# Mutations at the interface of a minibinder with a DUF4377 protein

The target is a DUF4377 domain-containing protein from Flavobacteriales.

Target sequence: MKPFGKIDKMKALLATSLLFISLVSLSQVTTEKVISIGPTLSFQNYEHFKRLTLNSPDCRVEFLSDFNFEWGYDTKVLVKETKLSETLSDGTEYEYELIKVVSKTKVADSTQFNLTIDPQRYYYELEGYEAHMNNTLKQLDDSTYFYFDEVEIEVPEQLRETVKSMAPGKTSSIGRFEFVNTKRIKLLRLIN

Starting binder sequence: MSEEKKEKAKIIFQVKDALVKLIKKLGKIPKKLSDHIEDFKELAIEEGLSEEQADKVIEELKEELGEELIVNEVFDYLIKLLKE

Backbone model:
Amino acid sequence: MKPFGKIDKMKALLATSLLFISLVSLSQVTTEKVISIGPTLSFQNYEHFKRLTLNSPDCRVEFLSDFNFEWGYDTKVLVKETKLSETLSDGTEYEYELIKVVSKTKVADSTQFNLTIDPQRYYYELEGYEAHMNNTLKQLDDSTYFYFDEVEIEVPEQLRETVKSMAPGKTSSIGRFEFVNTKRIKLLRLIN
Amino acid sequence: MSEEKKEKAKIIFQVKDALVKLIKKLGKIPKKLSDHIEDFKELAIEEGLSEEQADKVIEELKEELGEELIVNEVFDYLIKLLKE
Repeated sequence: MKPFGKIDKMKALLATSLLFISLVSLSQVTTEKVISIGPTLSFQNYEHFKRLTLNSPDCRVEFLSDFNFEWGYDTKVLVKETKLSETLSDGTEYEYELIKVVSKTKVADSTQFNLTIDPQRYYYELEGYEAHMNNTLKQLDDSTYFYFDEVEIEVPEQLRETVKSMAPGKTSSIGRFEFVNTKRIKLLRLIN
Repeated sequence: MSEEKKEKAKIIFQVKDALVKLIKKLGKIPKKLSDHIEDFKELAIEEGLSEEQADKVIEELKEELGEELIVNEVFDYLIKLLKE
């Protein structure tokens, strides 16, 4: 007769452990849903830094791991939404995890949008550190800047001196833009 | 500003940049840096720290702020170091 009790205790321990894991998992509320990610990044002020973020008309999703954002595309994504057990310091109640890209739809090339142009990546707090804080606009050539390490901005001739003077400064402005490609946008004018 | 102070400031801003890149990678602002130490270290090296420098930064942060490394406290501490 085979020794039965040792195997049964192991199976019971494994079953109890799996049940405990399942009960812990059930304490989190998760759903899967399809959301839209807009065709532009948005400018956001966080407590300790400034950033360009995703936006969605469906929910607050400003960051999404493993998502390859492309300027000029409305992207539908399937995400796992997990309700947090407590609200984060910025008011966030949910986390989003990318499951897959469902579809991409290119918007019309003539589509215009607004985007804040702020030369400072961090809040101005420390005299003498301006070069480390005023670094969102990195000039690539006479007409082009790399903004927030995210997107190339093409600047028309009549605005080049104005943008060049903004880059080392502290003053932000709102730009009106159109799309050039998935990594480049064109500045049409500055809005006072 | 001394050369030593300039080099320290450069490292501090590289660390701040790594924290912001970590937030983008994670898809959230984490409460504890300690839960994501290996990702943070990799990003700090990408920003220009040597592996030795990244290890030293992590050790100093833990020594000053505790093992959990609460993200808001890390940012506040880095600002404090810049003011010294």

All structures and effects are computed rather than measured, with each effect drawn from a comparison of predicted interfaces.

## Helix 1, the adjoining loop and helix 2

G27Y, in the binder loop after helix 1, gives a large predicted loss relative to the template (the best design so far, here the starting sequence). Binder Gly27 lies at the edge of contact with target Phe63, Leu64 and Ser65. The Tyr27 mutant cannot be placed on the target with confidence, so its contacts are unknown. There may be no room for a ring here, or the loop may need the backbone freedom of glycine. Gly27 stays.

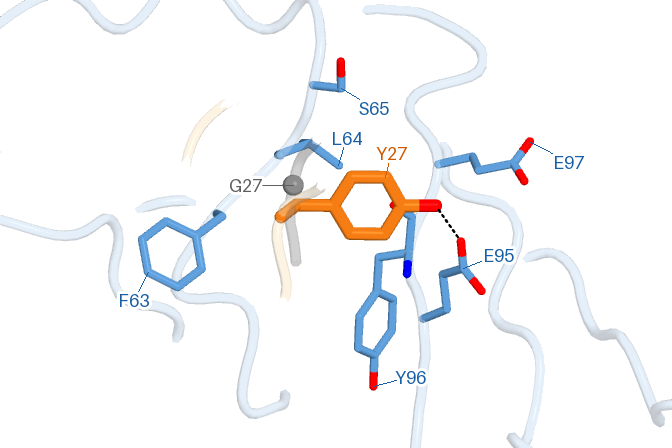
G27Y beside target Phe63, Leu64, Ser65 and Glu95, with the old side chain in gray, the new one in orange and target residues in blue. The close-ups each come from a single predicted structure, whose polar contacts are dashed; the text goes by what most predictions agree on, which may be fewer bonds.

E42K, on binder helix 2, is predicted to be harmless but brings no gain. Neither glutamate nor lysine makes a lasting contact with the target, which probably explains why reversing the charge matters so little. The template is unchanged.

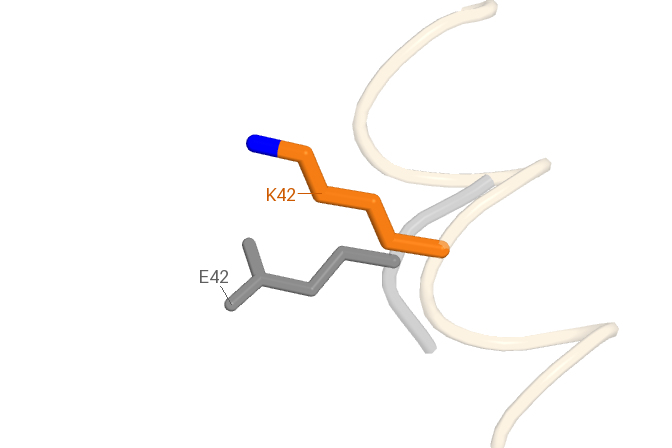
E42K, with no target residue near enough to be drawn.

The helix 1 mutant A9R is a poorer predicted binder. Binder Ala9 rests against target Tyr129, whereas the arginine mutant has no reliably modelled binding position. A long, charged side chain may fit badly where a methyl group meets the aromatic ring. Alanine is retained.

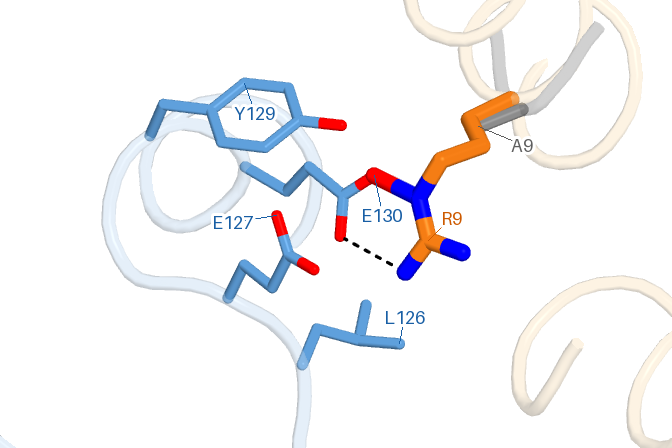
A9R with target Leu126, Glu127, Tyr129 and Glu130.

With L26T, at the end of helix 1, computed binding goes up sharply. Binder Leu26 only grazes target Ser65, and the same is true of Thr26, so the contacts do not explain the result. One possibility is that the smaller, polar residue changes how the helix leads into the loop. This mutant becomes the template.

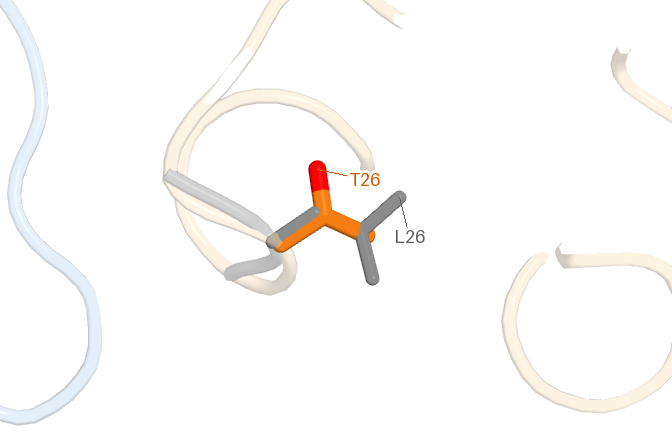
L26T, shown without target residues because none is close enough.

A9M, on helix 1 of the new template, is predicted to be harmful. Binder Met9 lies against target Tyr129 as alanine does, but other contacts shift. Binder Phe13 gains contact with target Tyr124, while binder Lys31 loses its salt bridge to target Glu86 and binder Leu82 leaves target Tyr129. Taken with A9R, this suggests that position 9 has little room for a long side chain, charged or not. Ala9 is kept.

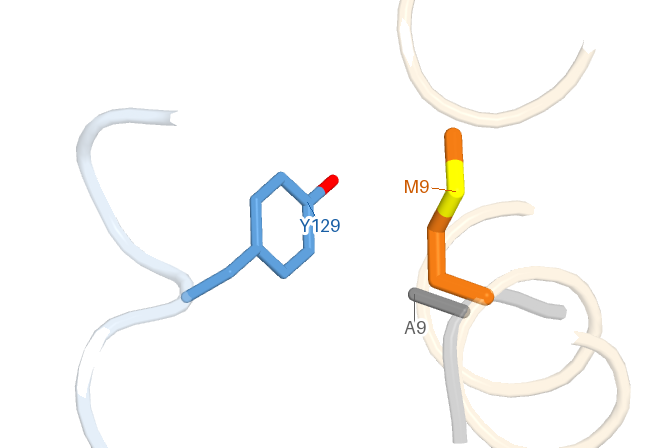
A9M next to target Tyr129.

The loop mutation I29S makes a much poorer predicted binder. In the template, binder Ile29 nestles against target Tyr46, Phe63 and Asp90; with serine, the arrangement of the complex becomes uncertain. Serine is small and polar, and probably cannot replace the nonpolar surface that isoleucine offers the two target rings. The mutation is discarded.

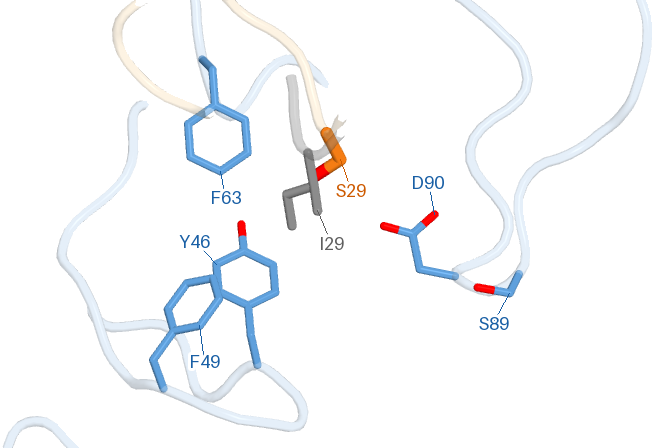
I29S among target Tyr46, Phe49, Phe63, Ser89 and Asp90.

## Helices 4 and 3, and the surface around target His48

I79E, on helix 4, yields a predicted gain. Binder Ile79 makes only marginal contact with target His48, whereas Glu79 forms a hydrogen bond to it and also lies against target Tyr124. A carboxylate can accept a hydrogen bond from the histidine ring, which an isoleucine side chain cannot, and this plausibly accounts for the improvement. The gain comes even though binder Leu82 loses contact with target Tyr129. I79E joins L26T in the template.

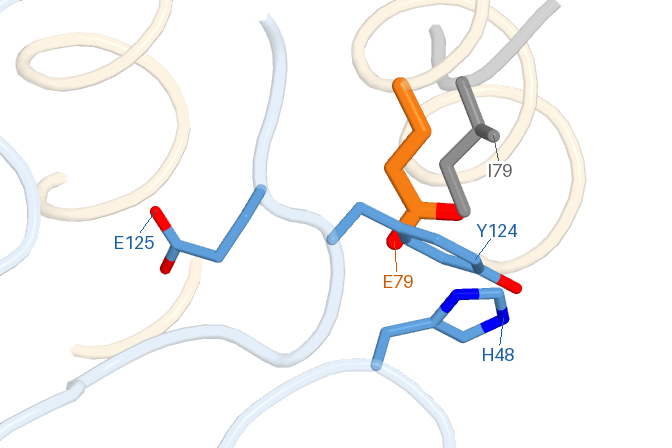
I79E with target His48, Tyr124 and Glu125.

Computed binding is essentially unchanged by D76T, about one turn earlier on helix 4. Both aspartate and threonine merely brush target His48. Binder Asn72 gains a hydrogen bond to that histidine in the mutant, so an added hydrogen bond does not always mean a better design. The template keeps Asp76.

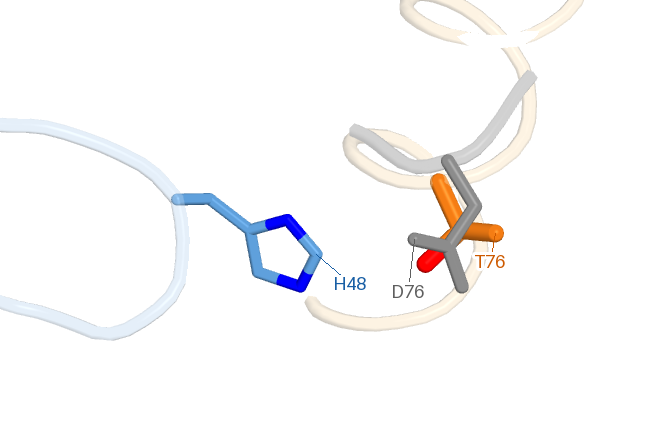
D76T near target His48.

F75N, also on helix 4, sends computed binding down. Binder Phe75 sits against both His48 and Phe49 of the target, but Asn75 reaches only His48. New contacts from binder Val20 to target Tyr122 and from binder Ile29 to target Phe63 do not make up the difference. The likely cost is the loss of nonpolar packing with Phe49, for which a short amide is a poor substitute. Phe75 remains.

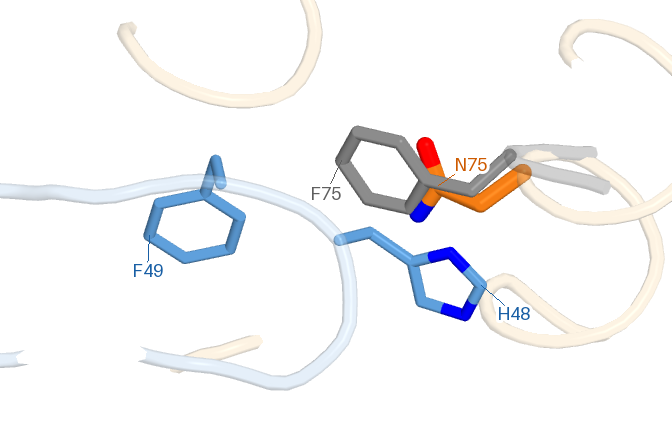
F75N opposite target His48 and Phe49.

E51D, on helix 3, is predicted to be neutral. The mutation shortens the side chain while keeping its charge, and neither version engages the target in any sustained way. It is not carried forward.

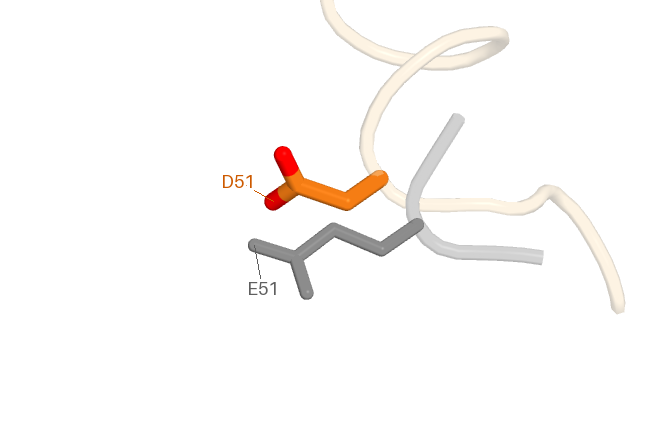
E51D, with no target residue within drawing range.

## Helix 1 and the loop against the target's aromatic residues

The helix 1 mutation F13W is predicted to be very harmful. Binder Phe13 fits against target Tyr122, Met133 and Asn134. Trp13 keeps Met133 but exchanges the other partners for target Tyr124 and Glu130. The larger indole ring may be unable to occupy the same site and so settle in a less favorable one. Being aromatic is evidently not enough at this position, and the template retains phenylalanine.

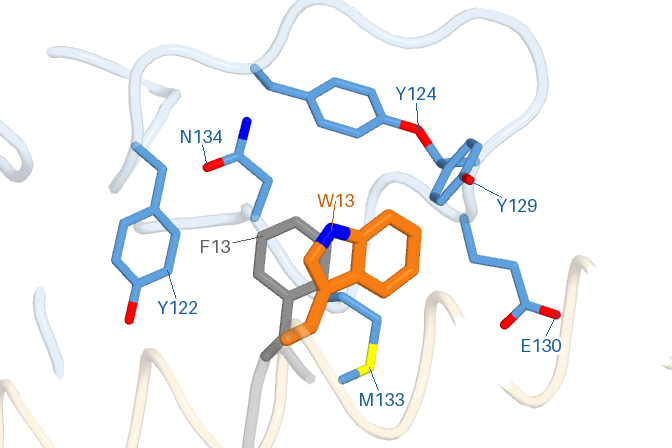
F13W with target Tyr122, Tyr124, Tyr129, Glu130, Met133 and Asn134.

The loop mutant I29Y is a better predicted binder. In the current template, binder Ile29 packs only against target Tyr46. Tyr29 keeps that contact, extends to target Phe49, Ser89 and Asp90, and forms a hydrogen bond between its own backbone and that of Ser89. Elsewhere, binder Pro30 and Leu82 gain backbone hydrogen bonds to target Ser89 and Tyr129, respectively, and binder Asn72 meets target His48. The broad ring probably suits this aromatic patch and may help hold the two loops together. I29Y enters the template alongside L26T and I79E.

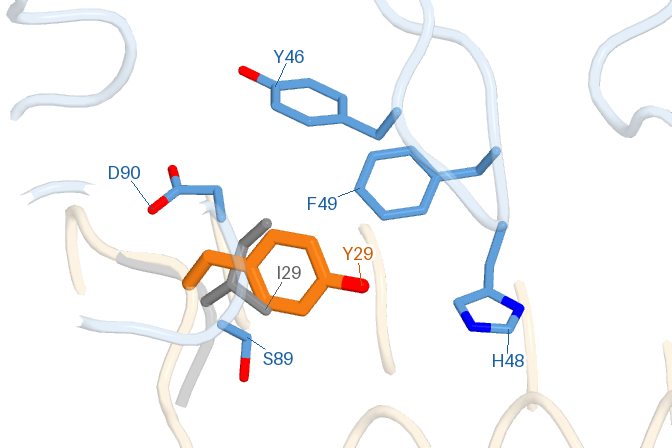
I29Y among target Tyr46, His48, Phe49, Ser89 and Asp90.

K24M, on helix 1, produces no clear predicted gain or loss. Binder Lys24 forms a salt bridge with target Glu150 but also lies near the positive charge of target Arg51. Met24 gives up both interactions and leans on target Phe63. In addition, binder Phe13 picks up target Glu130, and binder Leu82 parts from target Leu126. Relief of the repulsion and the new packing may roughly offset the lost salt bridge. Lys24 stays in the template.

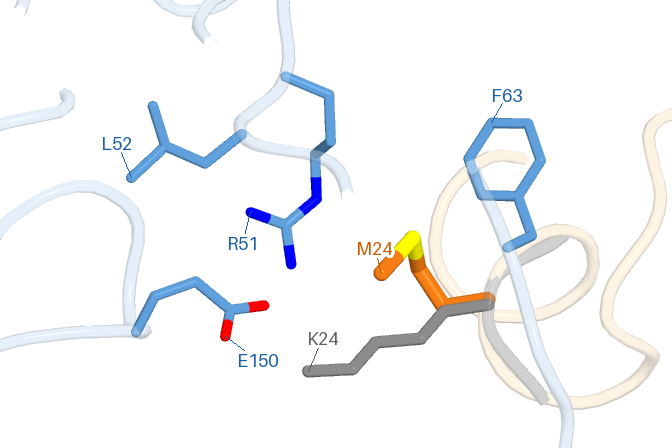
K24M with target Arg51, Leu52, Phe63 and Glu150.

Computed binding falls steeply with the loop mutation Y29N. The packing of binder Tyr29 against target Tyr46, Phe49, Ser89 and Asp90 disappears, along with its backbone bond to Ser89, and Asn29 offers only a hydrogen bond to Asp90. The contacts that binder Pro30, Asn72 and Leu82 gain with I29Y also vanish. Binder Lys31 regains its salt bridge to target Glu86, and binder Phe13 and Glu79 add packing with target His132 and His48, respectively, without rescuing the design. As with serine, a small polar residue seems unable to cover this patch. Tyr29 is kept.

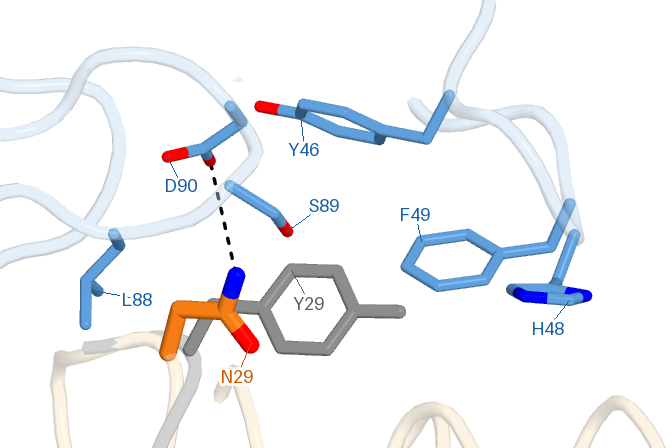
Y29N with target Tyr46, His48, Phe49, Leu88, Ser89 and Asp90.

## Helix 4 at target His48 and Phe49

F75L results in a predicted loss. Like asparagine at this helix 4 position, binder Leu75 keeps contact with target His48 but not with target Phe49. Binder Val20 trades packing against target Arg51 for a backbone hydrogen bond, and binder Asp76 gains a hydrogen bond to His48. Meanwhile, binder Asn72 leaves His48, and binder Leu82 loses its backbone bond to target Tyr129. Since a polar and a nonpolar replacement both fall short, the reach or flat shape of the phenyl ring probably matters beyond hydrophobicity alone. The mutation is not adopted.

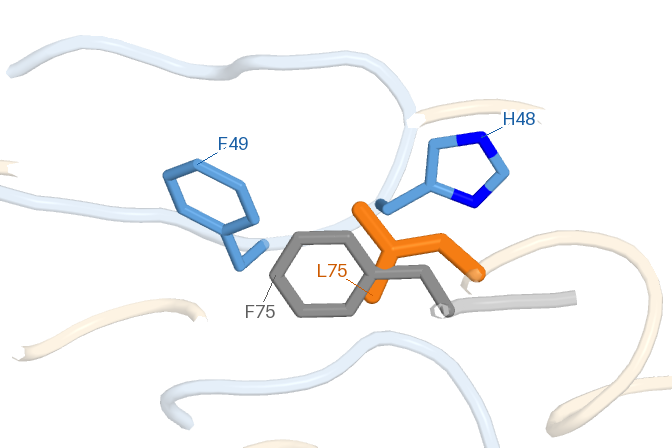
F75L beside target His48 and Phe49.

## The interface as a whole

The best design overall carries L26T, I29Y and I79E. It is a far better predicted binder than the starting design, and its interface is modelled with confidence.

Final binder sequence: MSEEKKEKAKIIFQVKDALVKLIKKTGKYPKKLSDHIEDFKELAIEEGLSEEQADKVIEELKEELGEELIVNEVFDYLEKLLKE

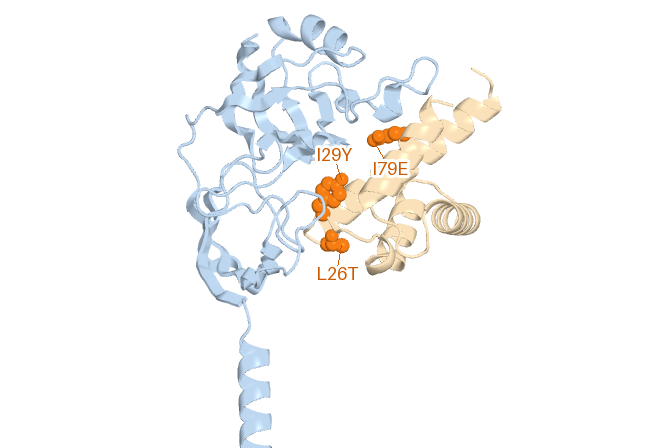
The final complex, with the target in pale blue, the binder in pale orange and the side chains changed by L26T, I29Y and I79E as orange spheres.

The predictions favor a binder that meets this target's aromatic residues with rings of suitable size. Binder position 29 does best with tyrosine, which spans target Tyr46 and Phe49 while its backbone pairs with target Ser89. Phenylalanine is preferred at binder position 75, against target His48 and Phe49, and at position 13, against target Tyr122, Met133 and Asn134. Glutamate at binder position 79 supplies a hydrogen bond to His48, and threonine is strongly favored over leucine at position 26, for reasons the contacts do not reveal. Binder Lys16 and Asp17 also meet target Tyr122, and binder Val20 and Ile23 meet target Phe49, although no mutant tests their importance.

The predictions disfavor added bulk at binder Ala9 and Gly27, tryptophan at position 13, small polar residues at position 29, and replacements at position 75 that lose touch with target Phe49. The mutations tried at binder positions 24, 42, 51 and 76 leave computed binding about the same, so these appear to be the more tolerant sites.